# Side-chain changes in a minibinder against an ApaG domain

The target is an ApaG domain from Actinomycetota. Its site is formed mainly by β-strands and presents exposed backbone alongside aromatic, aliphatic and charged side chains.

Target sequence: MQILSALFVESFEFRQVEGPATRIDLNGVYFSRAVGSFPTALEPHLIVLIRCGADESGSAALEVVFQREGEEIARNRQPVMIEPGKFGYQLVKGELEFTTPGTVEAHCRLANESADPLIVPLTVLPPVEVV

Starting minibinder, 80 residues: NRLKVRIIIKLNQVKSGNYEADLNTDIIDLDTGKVVDKFLSFLPVPSKDLDIAKKAIQKYVDKVVRDKGAEEYELEVIEQ

Folding the sequences together gives this model.
Amino acid sequence: MQILSALFVESFEFRQVEGPATRIDLNGVYFSRAVGSFPTALEPHLIVLIRCGADESGSAALEVVFQREGEEIARNRQPVMIEPGKFGYQLVKGELEFTTPGTVEAHCRLANESADPLIVPLTVLPPVEVV
Amino acid sequence: NRLKVRIIIKLNQVKSGNYEADLNTDIIDLDTGKVVDKFLSFLPVPSKDLDIAKKAIQKYVDKVVRDKGAEEYELEVIEQ
Repeated sequence: MQILSALFVESFEFRQVEGPATRIDLNGVYFSRAVGSFPTALEPHLIVLIRCGADESGSAALEVVFQREGEEIARNRQPVMIEPGKFGYQLVKGELEFTTPGTVEAHCRLANESADPLIVPLTVLPPVEVV
Repeated sequence: NRLKVRIIIKLNQVKSGNYEADLNTDIIDLDTGKVVDKFLSFLPVPSKDLDIAKKAIQKYVDKVVRDKGAEEYELEVIEQ
């Protein structure tokens, strides 16, 4: 299996379409986010697109390691079940605590693969006053 | 190996009224009694109907059980 892409999104919606398929609408792809105060707890949504080869089992594990300044602050591991020769996506809800503003990196990898992780940043900013 | 899937599910209702589940999964080797793998999955359900949400959860559980070739499973749902 191969990770093709990963994005932080503010929200998502499922939408049924003609045929056996469901669409997923991704809202608010972002790389930065302001919060009201620190310390804060965040549950950012990450979508990971994965390809399964036709000659593969269709079974793997996705690991997402959240790092800040090179140190692991959280980790997620979930099963991946994609029909051989198909594409799938995985939804990851981060569970992150920030004591200060800064950037977290989501290092996405398939646990039994030797490939380098796909890295997705999220920068957490101090409060912004909105009218 | 002979495997068991143990899943503890936190079922939450979000602002839209839809359900979402956080699934904590242990894969247990029945011969040793030890946990050999652990997962935390996120399953959003596009429905405000609890019965539909429970069916979506069961469908996901069945998929995991089949994928692992597990002989047994147990499921605990915590609503909140």

Every structure and binding outcome described here is a computational prediction, not a measurement.

In the starting design, binder strand 3 pairs with the target backbone at R77, and binder helix 1 lies against target M81. Each variant is made from, and compared with, the current lead, which is the best design so far and initially the starting sequence. All changes are in the binder.

## Strand 3, helix 1 and their surroundings

Variant 1 combines F39→L in strand 3 with D67→P in helix 1 and gives a large predicted loss. Binder F39 lies across target R77, Q78 and P79, whereas the smaller leucine misses Q78. Proline gives up the aspartate's hydrogen bond to target S59 and its contact with M81, and it may also strain the helix. Either change could be responsible.

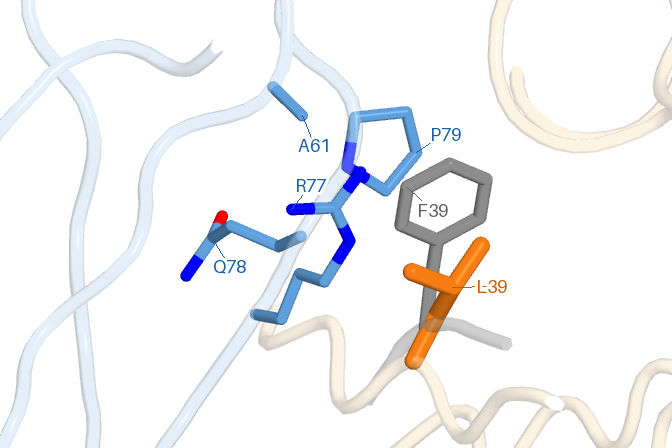
F39→L beside target A61, R77, Q78 and P79, with the old side chain in gray, the new one in orange and target residues in blue. Here and below, any dashes link polar atoms that lie close in one sampled model; the text follows the consensus of the predictions, so the two can differ.

In variant 2, D37→N in strand 3 and V64→F in helix 1 also produce a large predicted loss. The salt bridge from binder D37 to target R77 becomes a hydrogen bond from a neutral amide. Phenylalanine reaches target P79 as well as M81, so either this added contact fails to repay the lost charge pairing or the bulky ring carries its own cost.

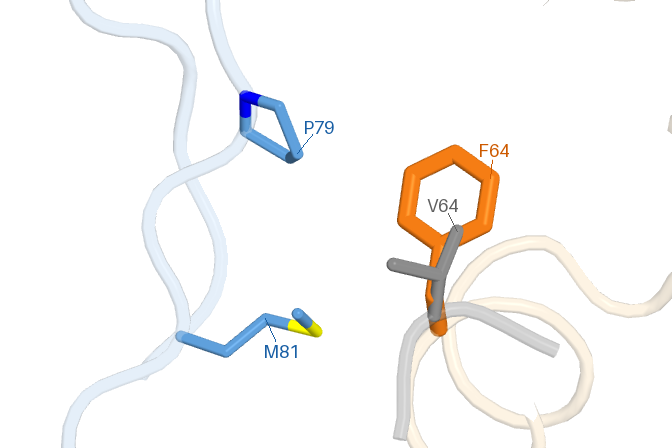
V64→F with target P79 and M81.

Variant 3, with E20→Q in strand 2 and V77→I in strand 4, shows a predicted loss. Binder residue 20 only grazes target F12 in either form, and binder residue 77 stays out of regular contact with the target. The contacts do not explain this result.

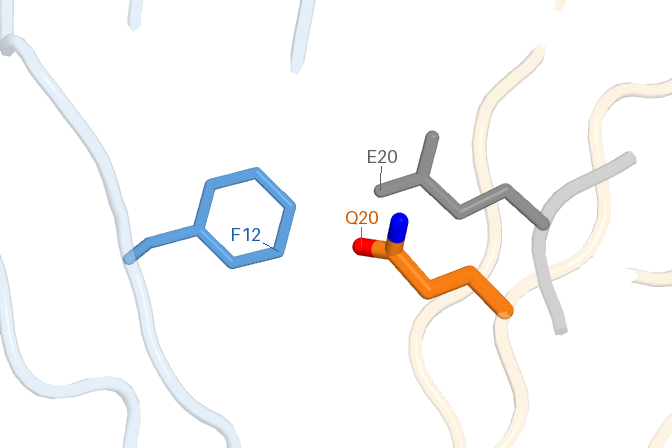
E20→Q near target F12.

The adjacent strand 3 changes L40→H and S41→L bring a large predicted loss in variant 4. In the current lead, the backbone of L40 hydrogen-bonds to target N76 and R77, while S41 brushes target Q78 and P79. The variant cannot be placed reliably on the target, so its contacts are unknown. Disturbed strand pairing is one possible cause.

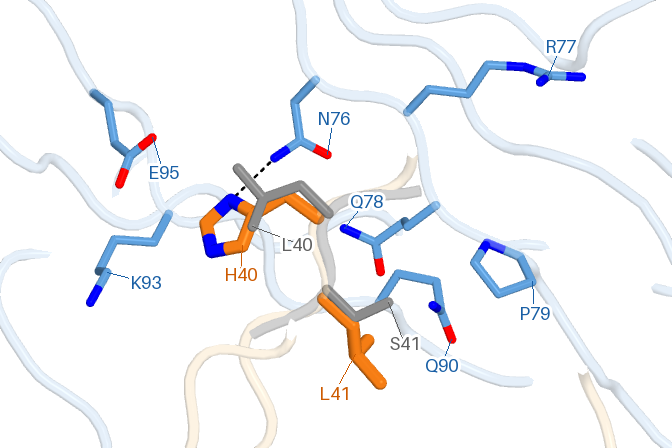
L40→H and S41→L with target N76, R77, Q78, P79, Q90, K93 and E95.

Variant 5 alters helix 1 through K63→R and D67→H, and the result is a predicted loss. Both new residues still touch target M81, and the arginine adds a hydrogen bond to its backbone. Histidine, however, lacks the aspartate's bond to target S59, which suggests an unfavorable trade of polar contacts.

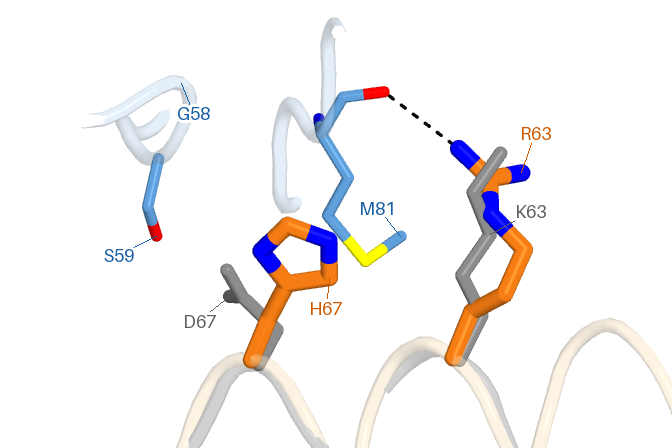
D67→H and K63→R beside target G58, S59 and M81.

A predicted loss also follows from L40→E with D67→P in variant 6. Glutamate preserves the main-chain hydrogen bonds to target N76 and R77, which need no particular side-chain group. Proline again leaves target S59 and M81, and binder Y60 and K63 lose M81 too, although V64 gains target P79. The weakened helix contact is a plausible cause.

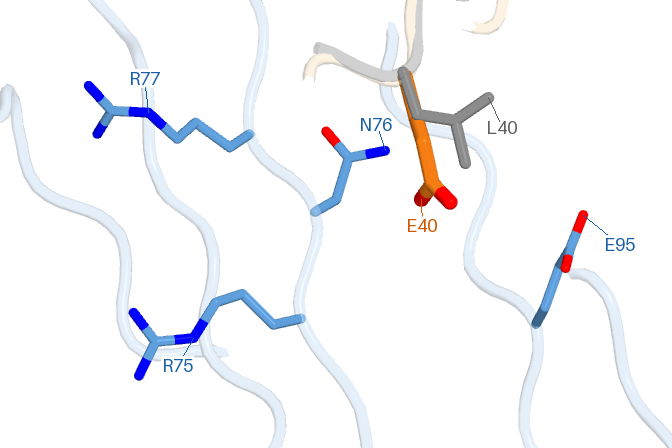
L40→E with target R75, N76, R77 and E95.

Variant 7 carries Y60→H and D67→L in helix 1 and is predicted to be about level with the current lead. The binder shifts, bringing both positions from target M81 to P79. Binder L40 gains backbone pairing with target R75 and contact with E95, and binder S41 bonds to the backbone of target R77. These additions may offset the loss of the D37 salt bridge and of the F39 contacts with target Q78 and P79.

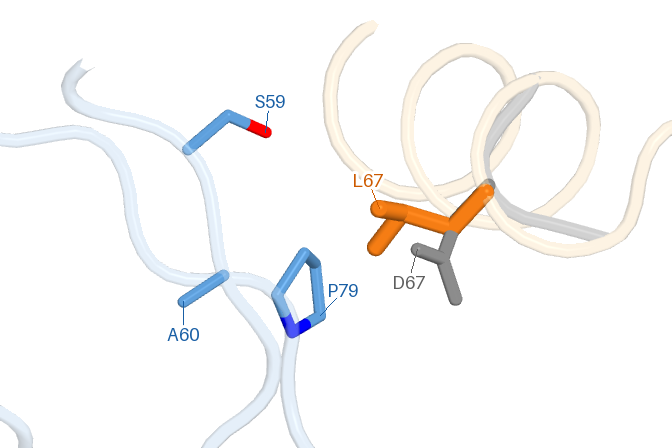
D67→L with target S59, A60 and P79, the old binder superimposed on the new pose.

## The binder sheet and the surface around target F12 and K93

In variant 8, D22→Q in strand 2 and S41→D in strand 3 lead to a predicted loss. Binder D22 forms a salt bridge with target K93 while sitting near the like-charged E95, and glutamine engages neither. The new aspartate rests against target P79, a nonpolar ring that offers its charge no partner. Both effects could contribute.

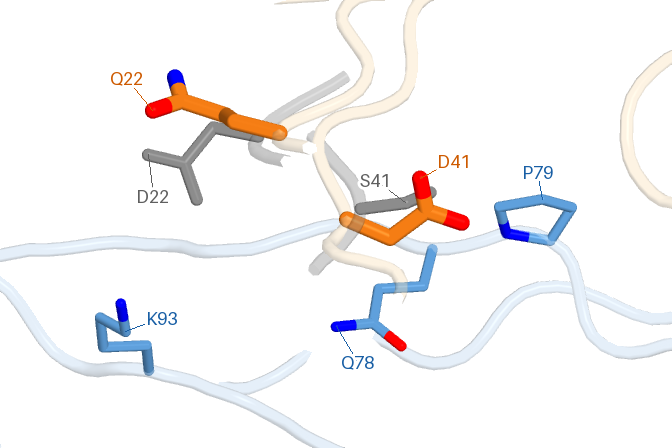
S41→D and D22→Q with target Q78, P79 and K93.

Variant 9 pairs F42→Y in strand 3 with D67→E and leaves predicted binding essentially unchanged. Tyrosine retains target F12, L91 and K93, adds H45 and V92, and hydrogen-bonds to H45 and, through its backbone, to Q78. The binder shifts much as in variant 7, with E67 replacing D37 as the salt-bridge partner of target R77. The site appears to accept either aromatic ring.

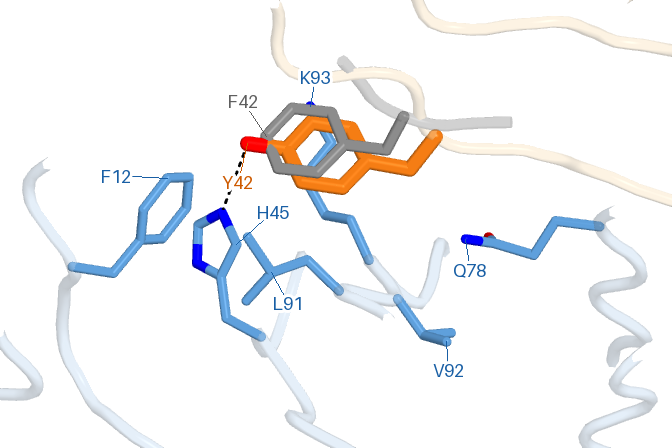
F42→Y among target F12, H45, Q78, L91, V92 and K93.

With F39→I and D67→N, variant 10 suffers a large predicted loss. Isoleucine touches only target R77, and asparagine has no lasting partner. The binder moves and gains some contacts through L40 and S41, but the D37 salt bridge to target R77 disappears without a replacement. As in variant 1, an aliphatic residue may substitute poorly for F39, though both variants also change position 67.

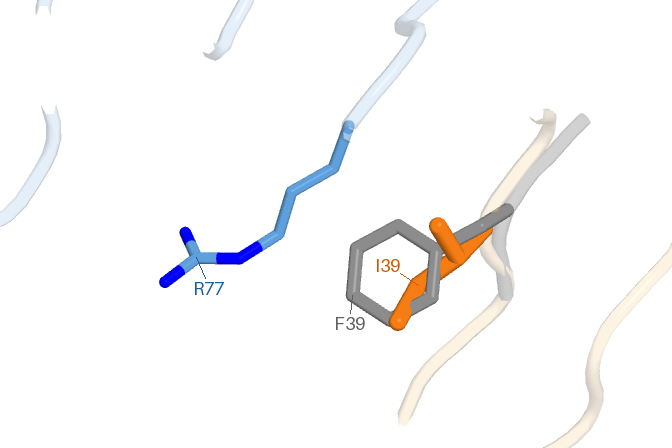
F39→I beside target R77, with the old binder overlaid on the new pose.

Variant 11 introduces K38→D and P44→Y in strand 3, at a large predicted loss. Binder residue 38 is marginal to the interface before and after. Binder P44 nestles against target F12, F14 and L91, whereas tyrosine misses L91, and in the displaced binder F39 loses target Q78 and P79. Compact proline probably fits this hydrophobic patch better.

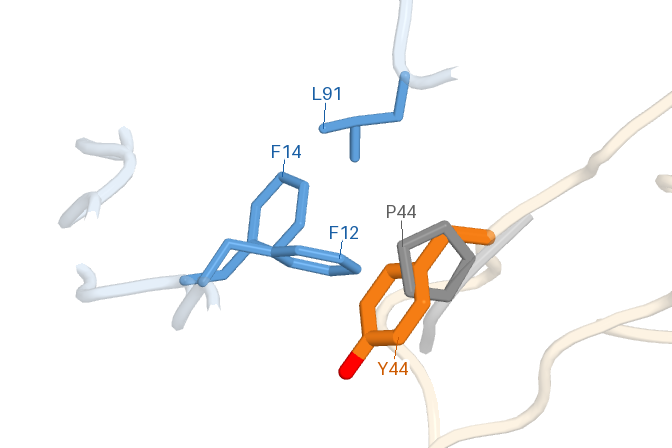
P44→Y with target F12, F14 and L91.

L40→R and F42→I together yield a predicted loss in variant 12. Arginine keeps the backbone hydrogen bonds and forms a salt bridge with target E95, but it also approaches the positive K93. Isoleucine holds target L91 and K93 while falling short of F12. Charge repulsion and the missing aromatic contact may outweigh the new bridge.

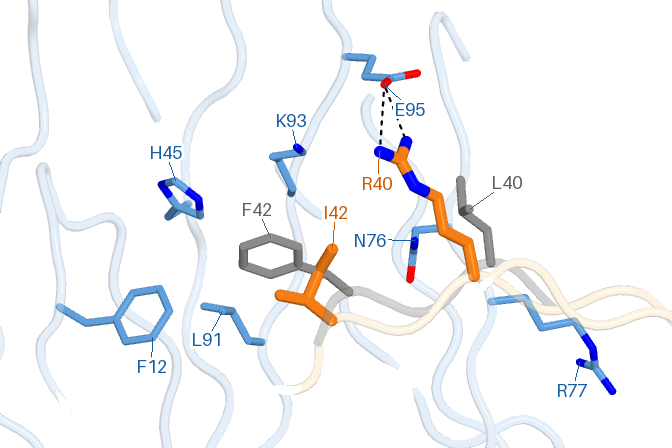
L40→R and F42→I with target F12, H45, N76, R77, L91, K93 and E95.

For variant 13, F42→H plus K63→T, the outcome is a large predicted loss. Histidine retains only target K93, leaving F12 and L91, and threonine meets target P79 instead of M81. The binder shifts as in variants 7 and 9, which show no loss, so the smaller, more polar ring at position 42 is a likelier cause than the movement itself.

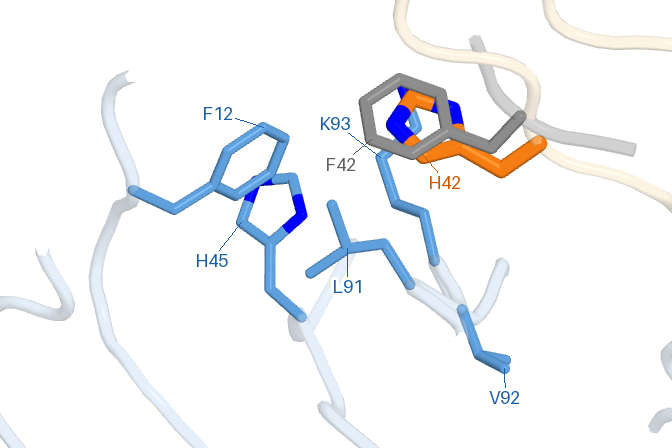
F42→H among target F12, H45, L91, V92 and K93.

Variant 14 makes the changes N12→R in strand 1 and N24→Y in strand 2 and achieves a predicted gain. Neither asparagine engages the target consistently. Tyrosine now lies against target E95 and hydrogen-bonds to it, which seems more helpful than placing arginine near target K93, although the changes are not tested separately. The binder shifts, adding backbone pairing between L40 and target R75 while giving up the D37 salt bridge and the F39 contacts with target Q78 and P79. This variant becomes the current lead.

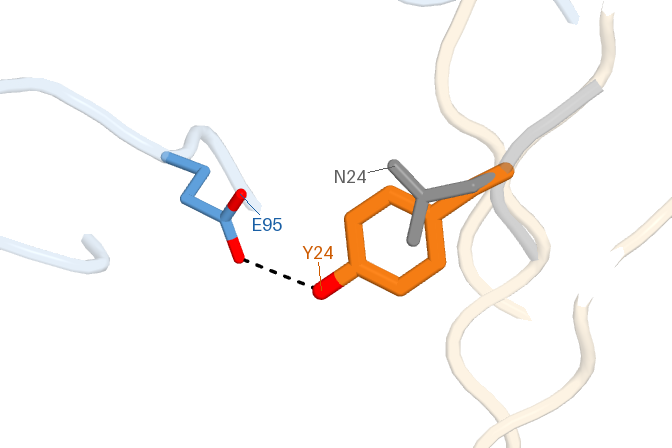
N24→Y beside target E95, with the old binder superimposed on the new pose.

## The target strand from R75 to P79 and the interface margins

Variant 15 adds Y60→N and K63→W in helix 1, for a further predicted gain. Binder residue 60 touches target P79 before and after. Where lysine meets target P79 and M81, tryptophan spreads over A61, R77, Q78 and P79. Its broad ring probably covers this surface more fully, perhaps helped by the smaller neighbor at position 60. Both changes are carried forward.

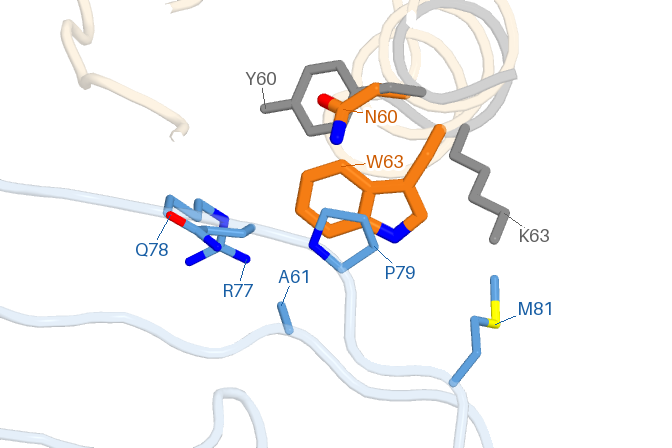
K63→W and Y60→N with target A61, R77, Q78, P79 and M81.

In variant 16, F42→I and the helix 1 change K68→D cause a large predicted loss. In the current lead, F42 contacts target F12, H45, L91, V92 and K93. Isoleucine loses F12 and H45, and binder P44 also parts from F12. Aspartate turns a like-charge encounter with target R77 into a salt bridge, which should help, so the evidence points to the missing ring, as it may in variant 12.

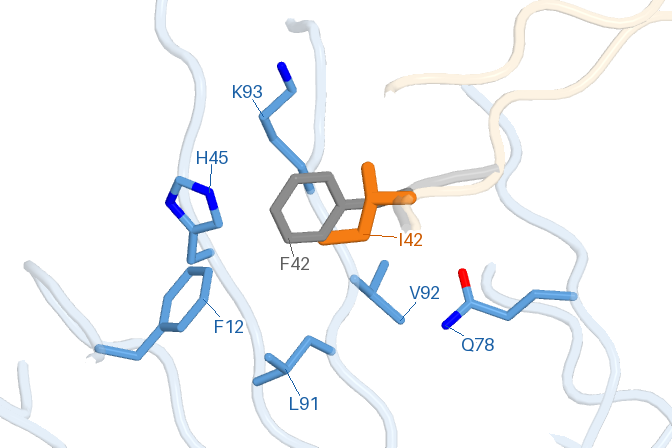
F42→I among target F12, H45, Q78, L91, V92 and K93.

Variant 17 exchanges aromatic residues, F39→W and W63→F, with no appreciable predicted gain or loss. The larger ring at 39 extends from target R77 to R75 and N76. The smaller ring at 63 keeps target A61 and P79 and adds A60, but releases R77 and Q78. The effects may cancel, and the current lead is retained.

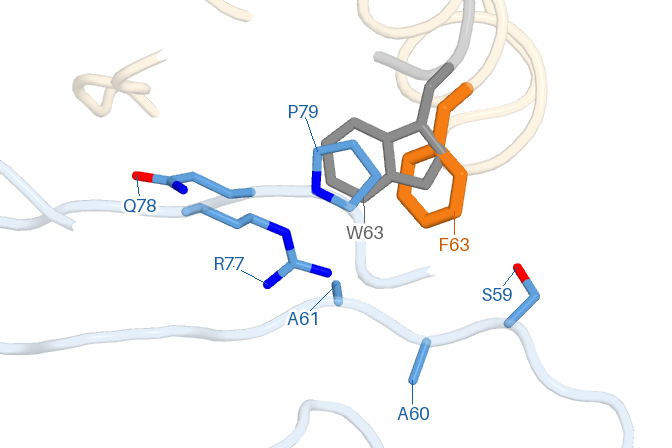
W63→F with target S59, A60, A61, R77, Q78 and P79.

I9→A in strand 1 and S41→L in strand 3 give variant 18 a predicted gain. Position 9 has no persistent target contact in either form. Leucine trades the serine's hydrogen bond to the backbone of target R77 for packing against Q78 and P79, where a nonpolar side chain plausibly suits the proline ring. S41→L also occurs in variant 4, so the loss there may reflect L40→H or the earlier binding position. Both changes enter the current lead.

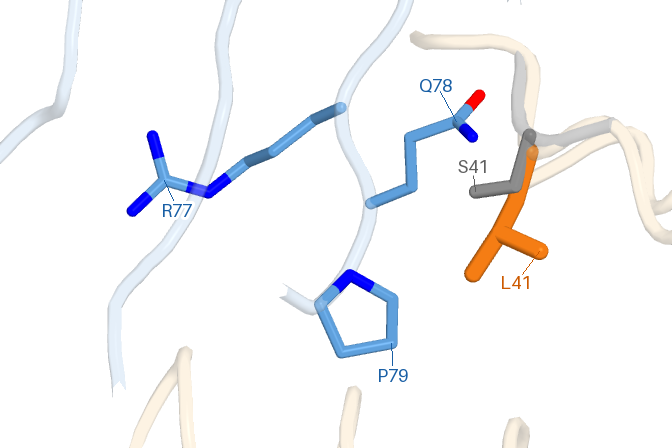
S41→L beside target R77, Q78 and P79.

Variant 19, with R6→K in strand 1 and R66→K in helix 1, is predicted to bind about as well as the current lead. Neither position makes sustained contact with the target, and both keep their positive charge, consistent with a neutral result. Neither change is retained.

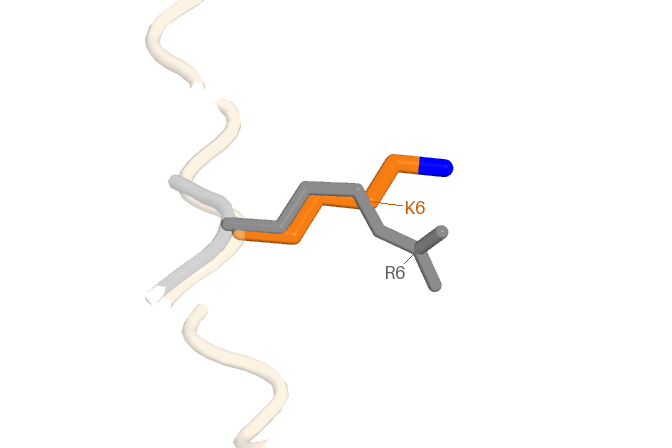
R6→K, with no target residue near enough to be drawn.

## The interface as a whole

The best design overall is variant 18, which carries I9→A, N12→R, N24→Y, S41→L, Y60→N and K63→W. It shows a large predicted gain over the starting design, and its interface is modelled with confidence.

Final sequence: NRLKVRIIAKLRQVKSGNYEADLYTDIIDLDTGKVVDKFLLFLPVPSKDLDIAKKAIQKNVDWVVRDKGAEEYELEVIEQ

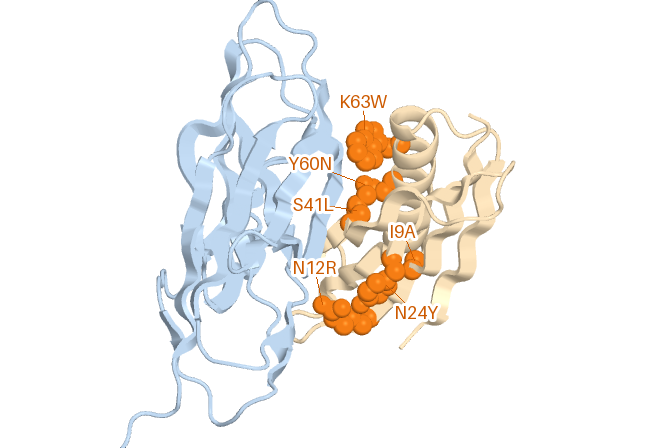
The final complex, with the target in pale blue, the binder in pale orange and side chains that differ from the start as orange spheres.

The predictions favor a binder strand that pairs with target R75 and R77 through the backbone of position 40, with hydrophobic side chains along its length. Binder position 42 is best served by phenylalanine, or possibly tyrosine, reaching target F12, H45, L91, V92 and K93. Compact prolines at 44 and 46 cover the adjoining patch around target F14. An aromatic residue at 39, leucine at 41 and a broad aromatic ring at 63 together cover the target strand from R75 to P79.

Around this core, the favored design places tyrosine at 24 against target E95, and acidic residues at 22 and 67 opposite target K93 and R77, respectively. The predictions disfavor isoleucine or histidine at 42, aliphatic residues at 39, a bulky ring at 44, aspartate at 41 and proline at 67. Added salt bridges do not rescue the variants that lose the ring at 42. Because the changes are made in pairs, each preference at a single position remains an inference, with the aromatic residue at 42 the best supported.